# Editing a minibinder against a DUF4412 protein

The target is a DUF4412 domain-containing protein from Bacteroidota, possibly just one domain of it. The site spans strands and neighbouring loops and helices.

Target sequence: MKKFLAIAALIVSSTIISQAQVKEGTVTYTMDIQGLPAEAASMVGNMETKVYFKKDKSMSETSSGMGTTKVMTDNKGMLMTVDQMGQKYFLKSTTADLEKLQKGNAEPKIEYVNETKSIAGYDCKKAVITMHIKDEDVKTEVWYTDKIVSTVMGKTKESAMFKGLKGFPLEYEISQGPLKIKMTAKEVSTTAVPDSVFALSTEGFTELTQDDLKKMQGGGE

Starting binder, 65 residues with three helices: MSFEELLEKLAEEVKKDPDSLDKALQELVDYIKDNDPDSSFDDQNEFSFHIIFFLYGYFKYVARQ

In silico complex, binder last:
């Protein structure tokens, strides 16, 4: 009788330790794009990105007043769909294509800072990430938690700046030339993610090749 | 000229002449590349694709005004 009561007490104590890492779930970010004129900003409305993660898969859904963009990444590669203002396109890249794009890039330098902040109910720590791109060092601050783990973090092009980060980013800024995008997590869900979330359909979408996108970026001229 | 000022100017041009949309988009993309000292846009990250499609969608909206 006393031995069973001691076992029960140990079980109760272990429930406190079971505040384990989240390895599957959804992070919802608000996006604040700086540098837009008032008309464009009002047209976009509230922008939101949902990142679903499970095992080696990630689904990113970005929504605005203008439409939705989705990016699914797994061990085979990346599939992106754009559905904005009546434009329906998709882009595919294999893992090999993505590796060629990252070949020769220096890994981020990460400096951990002893600062804390609560974001979406998570205690976050601060890091300063330095990316060396061409002849420039670019520094950005990230707030991250070690309570959320994704095995695809830092393995996609859009998360490459977080490679080696000892946690999951919940607040950070992205620069694209003169545009700056502030990402802030507003919600983290630990609800199981159905596998169907990662089944991205291209029905009704027109394929763009990587060469087509290079032409849209002003390639060659 | 700032990116915000250029975008406003080109949006007005597209309102007046919807056939100028592709040229206006190319001019903005060129501005972004010219003002990208860390070359983050040229590294073909997924955010570059989002920005291009966002600007294109905005000009499509403006062209219908």
């Amino acid at each position: 009788m006393k031995k069973f009561l001691a076992i029960a007490a140990l079980i109760v104590s272990s429930t406190i330790i079971s505040q384990a890492q989240v390895k599957e779930g959804t992070v919802t970010y608000t996006m604040d794009i700086q540098g837009l004129p008032a008309e464009a900003a009002s047209m976009v409305g509230n922008m939101e990105t949902k990142v679903y993660f499970k095992k080696d898969k990630s689904m990113s859904e970005t929504s605005s007043g203008m439409g939705t963009t989705k990016v699914m990444t797994d061990n085979k590669g990346m599939l992106m769909t754009v559905d904005q203002m009546g434009q329906k396109y998709f882009l595919k890249s294999t893992t090999a294509d993505l590796e060629k794009l990252q070949k020769g890039n220096a890994e981020p330098k990460i400096e951990y800072v002893n600062e804390t902040k609560s974001i979406a109910g998570y205690d976050c720590k601060k890091a300063v990430i330095t990316m060396h791109i061409k002849d420039e060092d670019v520094k950005t601050e990230v707030w991250y938690t070690d309570k959320i783990v994704s095995t695809v973090m830092g393995k996609t092009k859009e998360s490459a700046m977080f490679k080696g980060l000892k946690g999951f980013p919940l607040e950070y800024e992205i620069s694209q030339g003169p545009l700056k995008i502030k990402m802030t997590a507003k919600e983290v869900s630990t609800t199981a993610v159905p596998d169907s979330v990662f089944a991205l359909s291209t029905e009704g979408f027109t394929e763009l090749t990587q060469d087509d996108l290079k032409k849209m970026q002003g390639g060659g001229e | 000229m700032s990116f915000e000022e250029l975008l406003e100017k080109l949006a007005e041009e597209v309102k007046k002449d919807p056939d100028s949309l592709d040229k206006a988009l190319q001019e903005l993309v060129d501005y972004i590349k010219d003002n990208d000292p860390d070359s983050s846009f040229d590294d073909q990250n997924e955010f570059s694709f989002h920005i291009i499609f966002f600007l294109y969608g905005y000009f499509k909206y403006v062209a219908r005004q």

Every structure and outcome here is a computed prediction, not a laboratory measurement. Each variant is built on, and compared with, the working design, the best so far.

## Methionine in place of Gln26

Binder Gln26, in the second helix, only grazes target Lys215 through Gly218. Is predicted binding tighter or looser with methionine here?

Tighter, and the edit is kept. Met26 rests on target Gly219, while the binder's loop gains hydrogen bonds to target Gln176 and Gly177 and a salt bridge from Asp42 to target Lys157. The benefit may be partly indirect.

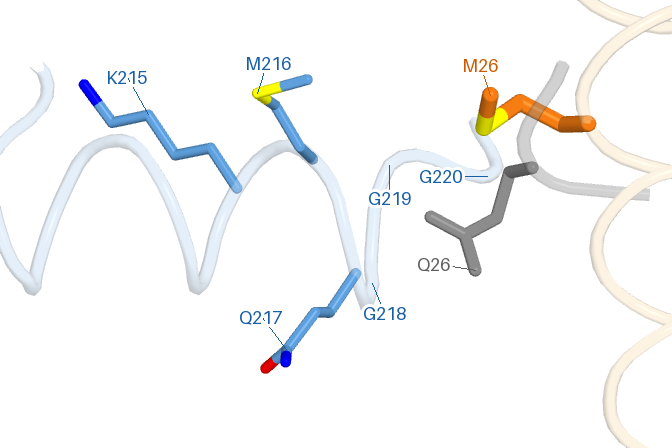
Methionine in place of Gln26 near target Lys215 through Gly220, with the old side chain gray, the new one orange and target residues blue. In every panel, a dashed line is a polar contact in that particular model; the discussion ignores those that don't recur across predictions.

## Glutamine in place of Asp43

Asp43, in the binder's loop, lies against target Gln217. Would glutamine strengthen the modelled grip?

No, it weakens it. Gln43 merely brushes target Leu101 and Lys157, and the Asp42 salt bridge and binder Ser40's hydrogen bond to target Gln176 disappear. The loop seems to sit less well in this setting.

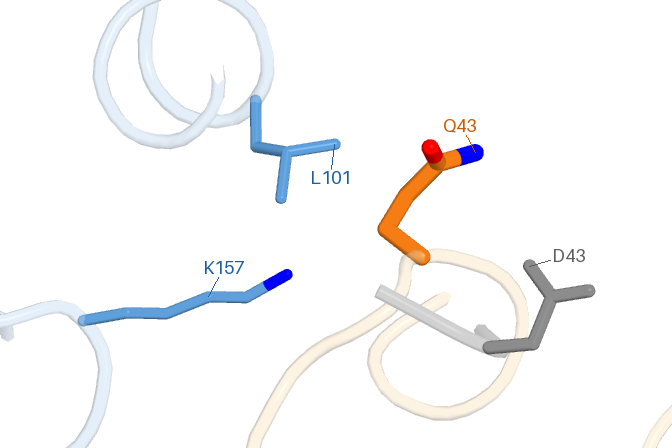
Glutamine in place of Asp43 with target Leu101 and Lys157, the old binder overlaid on the new pose.

## Glutamine in place of Glu4, leucine in place of Ile32

Binder Glu4, in the first helix, touches target Pro37, and Ile32, in the second, touches target Pro178. Is this variant predicted to be better, worse or tied?

Worse. Both replacements keep their proline partners, but the binder's third helix loses packing on target Ile33 and Met43. The local contacts don't explain why.

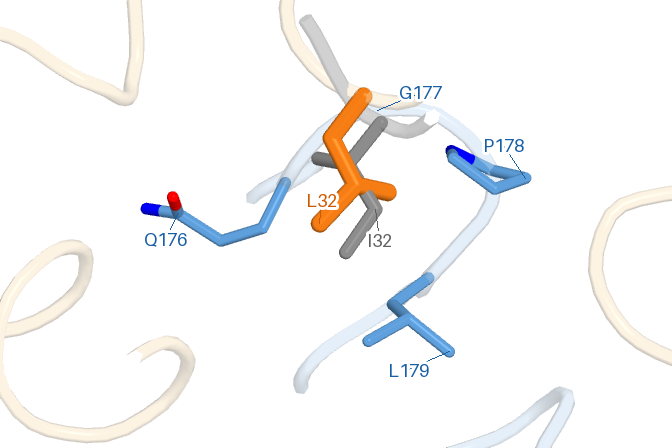
Leucine in place of Ile32 near target Gln176 through Leu179.

## Methionine in place of Glu4, leucine in place of Phe41, asparagine in place of Asp42 and Ser48

Binder Glu4 touches target Pro37. In the binder's loop, Phe41 leans on target Gln176 and Asp42 pairs with target Lys157, while Ser48, in the third helix, hydrogen-bonds to that same Gln176. How would predicted binding shift with these edits?

It would likely weaken sharply, and no reliable bound structure emerges. Removing a charge pair while altering Gln176's partners may be too much, but no edit can be singled out.

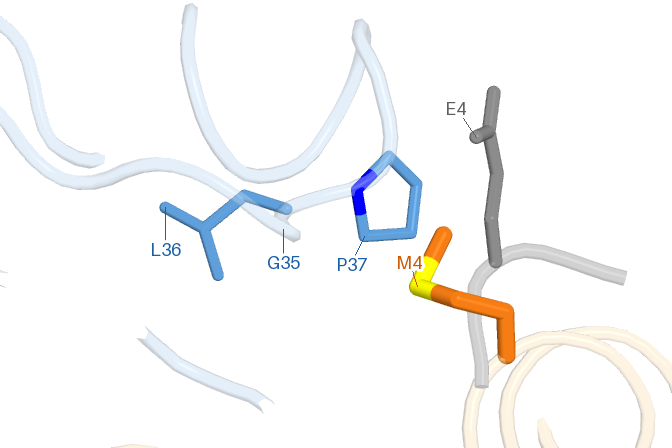
Methionine in place of Glu4 near target Gly35, Leu36 and Pro37.

## Asparagine in place of Phe3, tryptophan in place of Tyr31

Binder Phe3, in the first helix, covers target Pro178 and Leu179, and Tyr31, in the second, also meets Pro178. Should we expect tighter or looser binding?

Far looser, with no dependable placement of the binder. Polar asparagine may cover this greasy patch poorly, or tryptophan may crowd it.

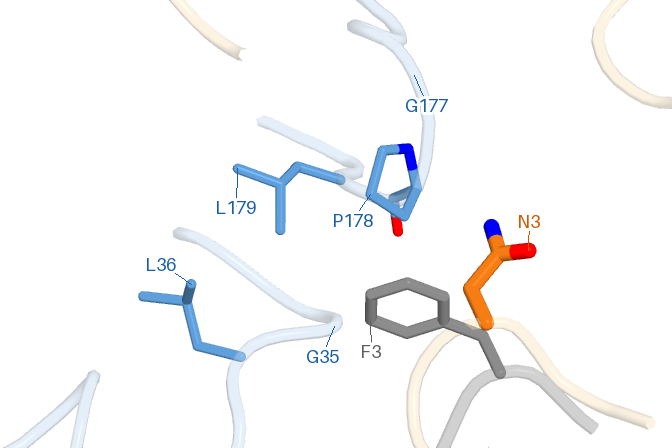
Asparagine in place of Phe3 with target Gly35, Leu36 and Gly177 through Leu179.

## Tyrosine in place of Asp38

Asp38, in the binder's loop, touches target Val138. Would tyrosine strengthen the predicted grip?

No, it weakens it. Tyr38 reaches target Ser175 as well as Val138, but the Ser40 bond to target Gln176 goes, along with packing on target Ile33 and Met43. The bulky ring may nudge the binder out of position.

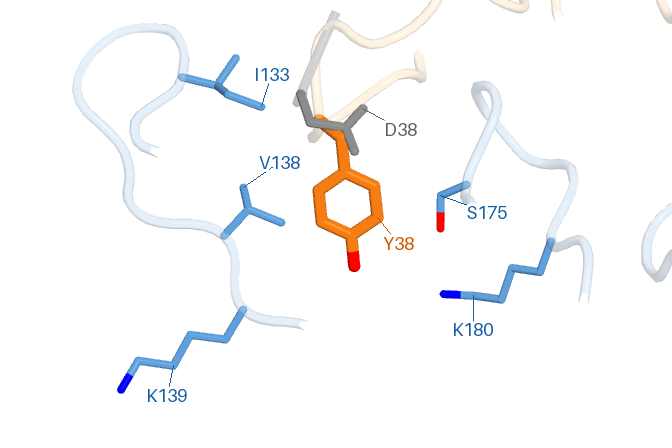
Tyrosine in place of Asp38 with target Ile133, Val138, Lys139, Ser175 and Lys180.

## Lysine in place of Asp43

Binder Asp43 still lies against target Gln217. Is the prediction for lysine better, worse or a tie?

Far worse. Lys43 hardly reaches target Lys157, and the loop loses its salt bridge and its hydrogen bonds to target Gln176 and Gly177. A positive charge near Lys157 plausibly unsettles it.

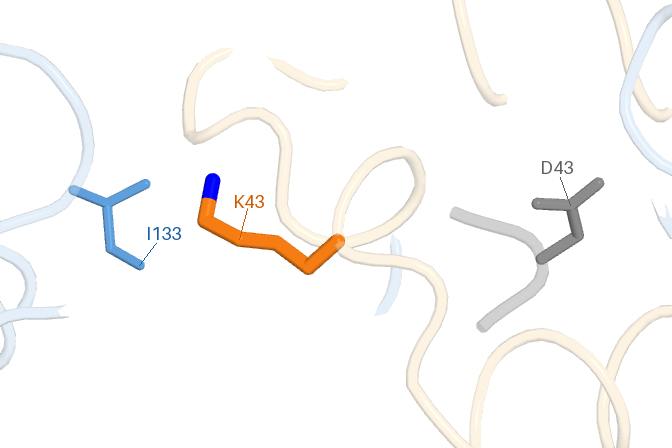
Lysine in place of Asp43 with target Ile133, the old binder overlaid on the new pose.

## Lysine in place of Glu4, phenylalanine in place of Leu7 and Glu46, arginine in place of Tyr56

Binder Glu4 and Leu7 touch target Pro37. In the third helix, Glu46 hydrogen-bonds to target Ser60 and Thr62 but sits near the like charge of target Glu158, and Tyr56 skims target Met85. How would modelled binding shift?

It would probably strengthen greatly, and all four edits are kept. Phe46 spreads across target Ser60, Thr62, Thr69, Lys70, Val71, Met80 and Glu158. Arg56 hydrogen-bonds to target Gln87, Lys4 meets target Gly35 and Leu36, and Phe7 stays on Pro37. Trading charge repulsion for broad packing may help, though the edits share the credit.

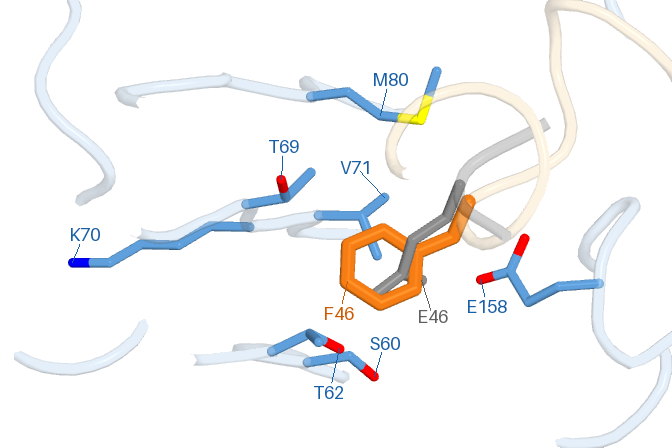
Phenylalanine in place of Glu46 with target Ser60, Thr62, Thr69, Lys70, Val71, Met80 and Glu158.

## Histidine in place of Gln44, serine in place of Gly57

Gln44, in the binder's loop, hydrogen-bonds to target Ser93 and touches Leu101 and Lys157. Binder Gly57, in the third helix, scarcely meets target Met66, Met85 and Gln87. Is computed binding tighter or looser?

Tighter, so both edits stay. His44 nestles against target Leu91 and Leu101. Ser57 touches both methionines and hydrogen-bonds to target Gln84 and Gln87, which lose bonds to binder His50 and Phe53. Either new side chain may fill spare room.

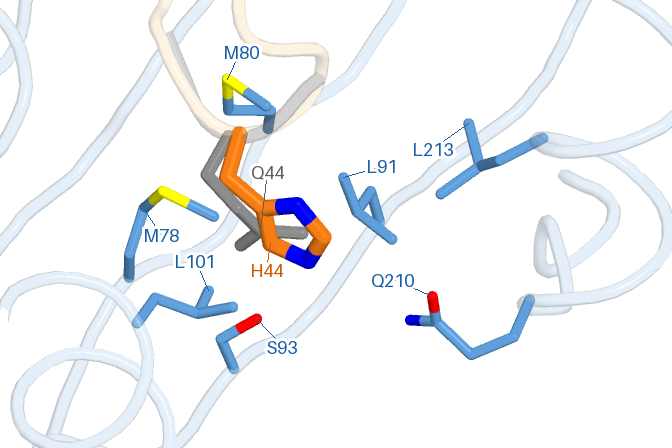
Histidine in place of Gln44 with target Met78, Met80, Leu91, Ser93, Leu101, Gln210 and Leu213.

## Phenylalanine in place of Tyr58

Binder Tyr58, in the third helix, rests on target Glu39, Ala40 and Met43. Would phenylalanine strengthen the predicted grip?

No, it stays roughly where it was, and tyrosine remains. Phe58 keeps the same partners, suggesting the hydroxyl adds little.

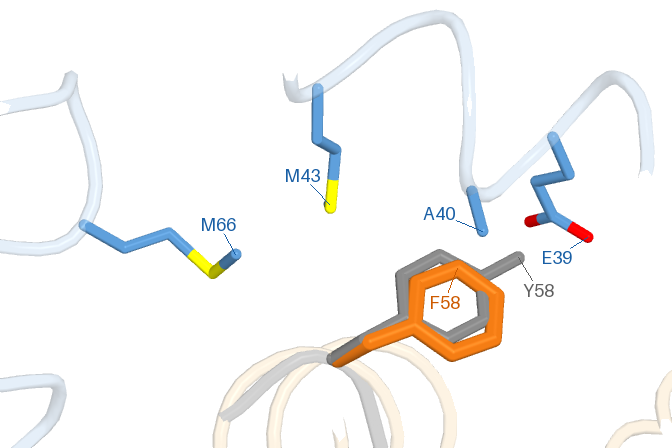
Phenylalanine in place of Tyr58 with target Glu39, Ala40, Met43 and Met66.

## Proline in place of Asn45

Asn45, just before the binder's third helix, lightly touches target Met80, Lys157 and Glu158. Is proline predicted to be better, worse or tied?

Worse. Pro45 presses on Lys157, but binder Asp42 loses its salt bridge and Asp43 leaves target Leu213 and Gln217. Proline's rigid backbone probably reshapes the loop.

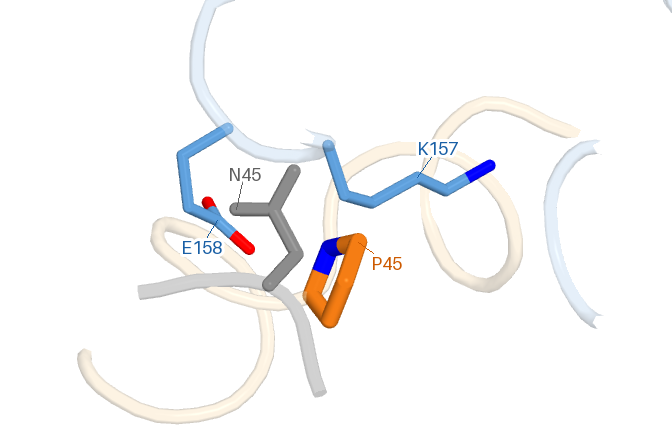
Proline in place of Asn45 with target Lys157 and Glu158.

## Tyrosine in place of Asp38, asparagine in place of Tyr58

Binder Asp38 touches target Val138, and Tyr58 covers target Glu39, Ala40 and Met43. How would predicted binding shift?

It would likely weaken greatly. The binder moves, putting Tyr38 on target Ile133 and Asn58 on target Ala40 and Met66. Losing the ring at 58 may add to the harm, but tyrosine at 38 already fared worse alone in an earlier design.

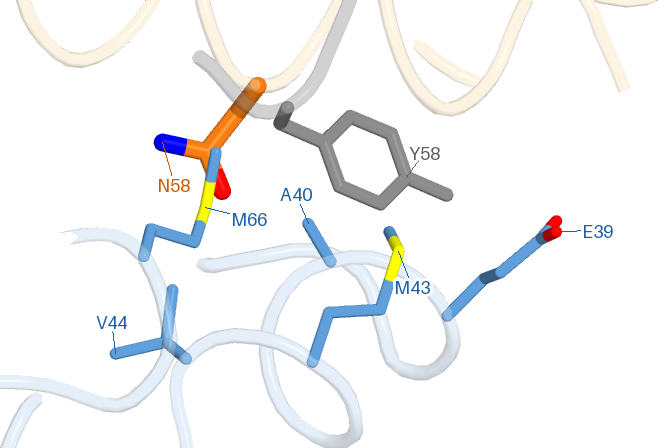
Asparagine in place of Tyr58 with target Glu39, Ala40, Met43, Val44 and Met66.

## Glutamate in place of Phe47

Binder Phe47, in the third helix, sits among target Met31, Glu158, Tyr172, Ile174, Ile181 and Met183. Is modelled binding tighter or looser with glutamate?

Far looser. Glu47 makes only glancing contact with target Glu158 and Gln176. It presumably leaves a largely hydrophobic pocket unfilled and brings like charges together.

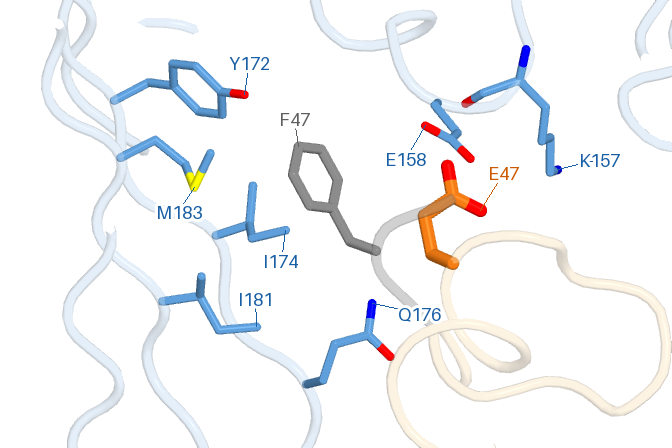
Glutamate in place of Phe47 with target Lys157, Glu158, Tyr172, Ile174, Gln176, Ile181 and Met183.

## Glutamine in place of Asp43, in the current working design

Binder Asp43 now touches target Leu213 and hydrogen-bonds to target Gln217. Would glutamine strengthen the predicted grip here?

No, it is about unchanged, and aspartate stays. Gln43 preserves both interactions. The earlier penalty apparently depended on the surrounding design.

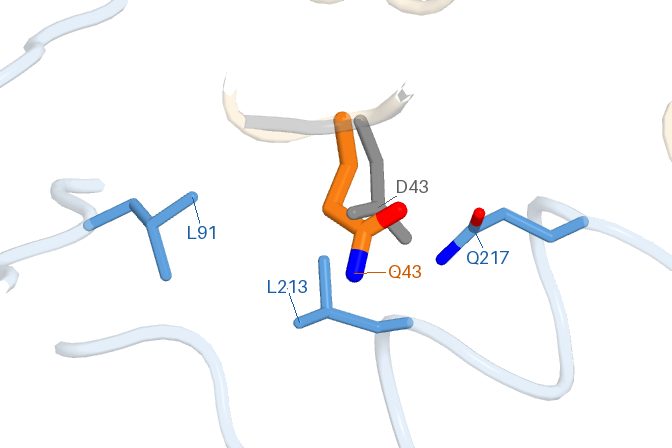
Glutamine in place of Asp43 with target Leu91, Leu213 and Gln217.

## Alanine in place of Asp38, glutamine in place of Asp43

Binder Asp38 touches target Val138, and Asp43 holds target Leu213 and Gln217. Is this variant predicted to be better, worse or tied?

A tie, and neither edit is kept. Ala38 and Gln43 retain those partners. Since glutamine alone also ties, the charge at 38 appears dispensable.

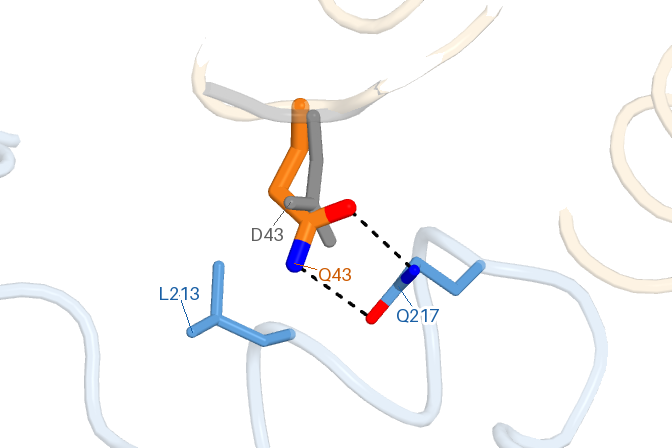
Glutamine in place of Asp43 with target Leu213 and Gln217.

## The resulting design and what the target wants

The best design carries Lys4, Phe7, Met26, His44, Phe46, Arg56 and Ser57. It is predicted to bind far better than the starting binder, with a confidently modelled interface.

Final binder: MSFKELFEKLAEEVKKDPDSLDKALMELVDYIKDNDPDSSFDDHNFFSFHIIFFLRSYFKYVARQ

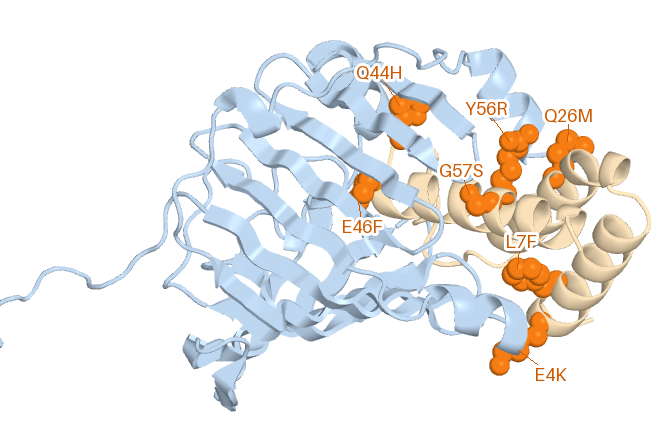
The final complex, with the target pale blue, the binder pale orange and side chains that differ from the start as orange spheres.

The predictions favor an aromatic third helix, with binder Phe47 in its hydrophobic pocket, Phe46 across the target's strands, and either tyrosine or phenylalanine at 58. Binder Phe49, Phe53 and Phe54 also pack broadly but are never varied. At the edges, the favored design has Met26 by the target's tail, Phe3 and Tyr31 on target Pro178, and hydrogen bonds from Arg56 and Ser57 to target Gln87. Only Met26 among these is tested alone.

In the binder's loop, the predictions favor keeping Asp42 paired with target Lys157, a small residue at 38, and aspartate at 43, where glutamine is tolerated only in the later design. They argue against tyrosine at 38, lysine at 43, proline at 45 and, emphatically, glutamate at 47.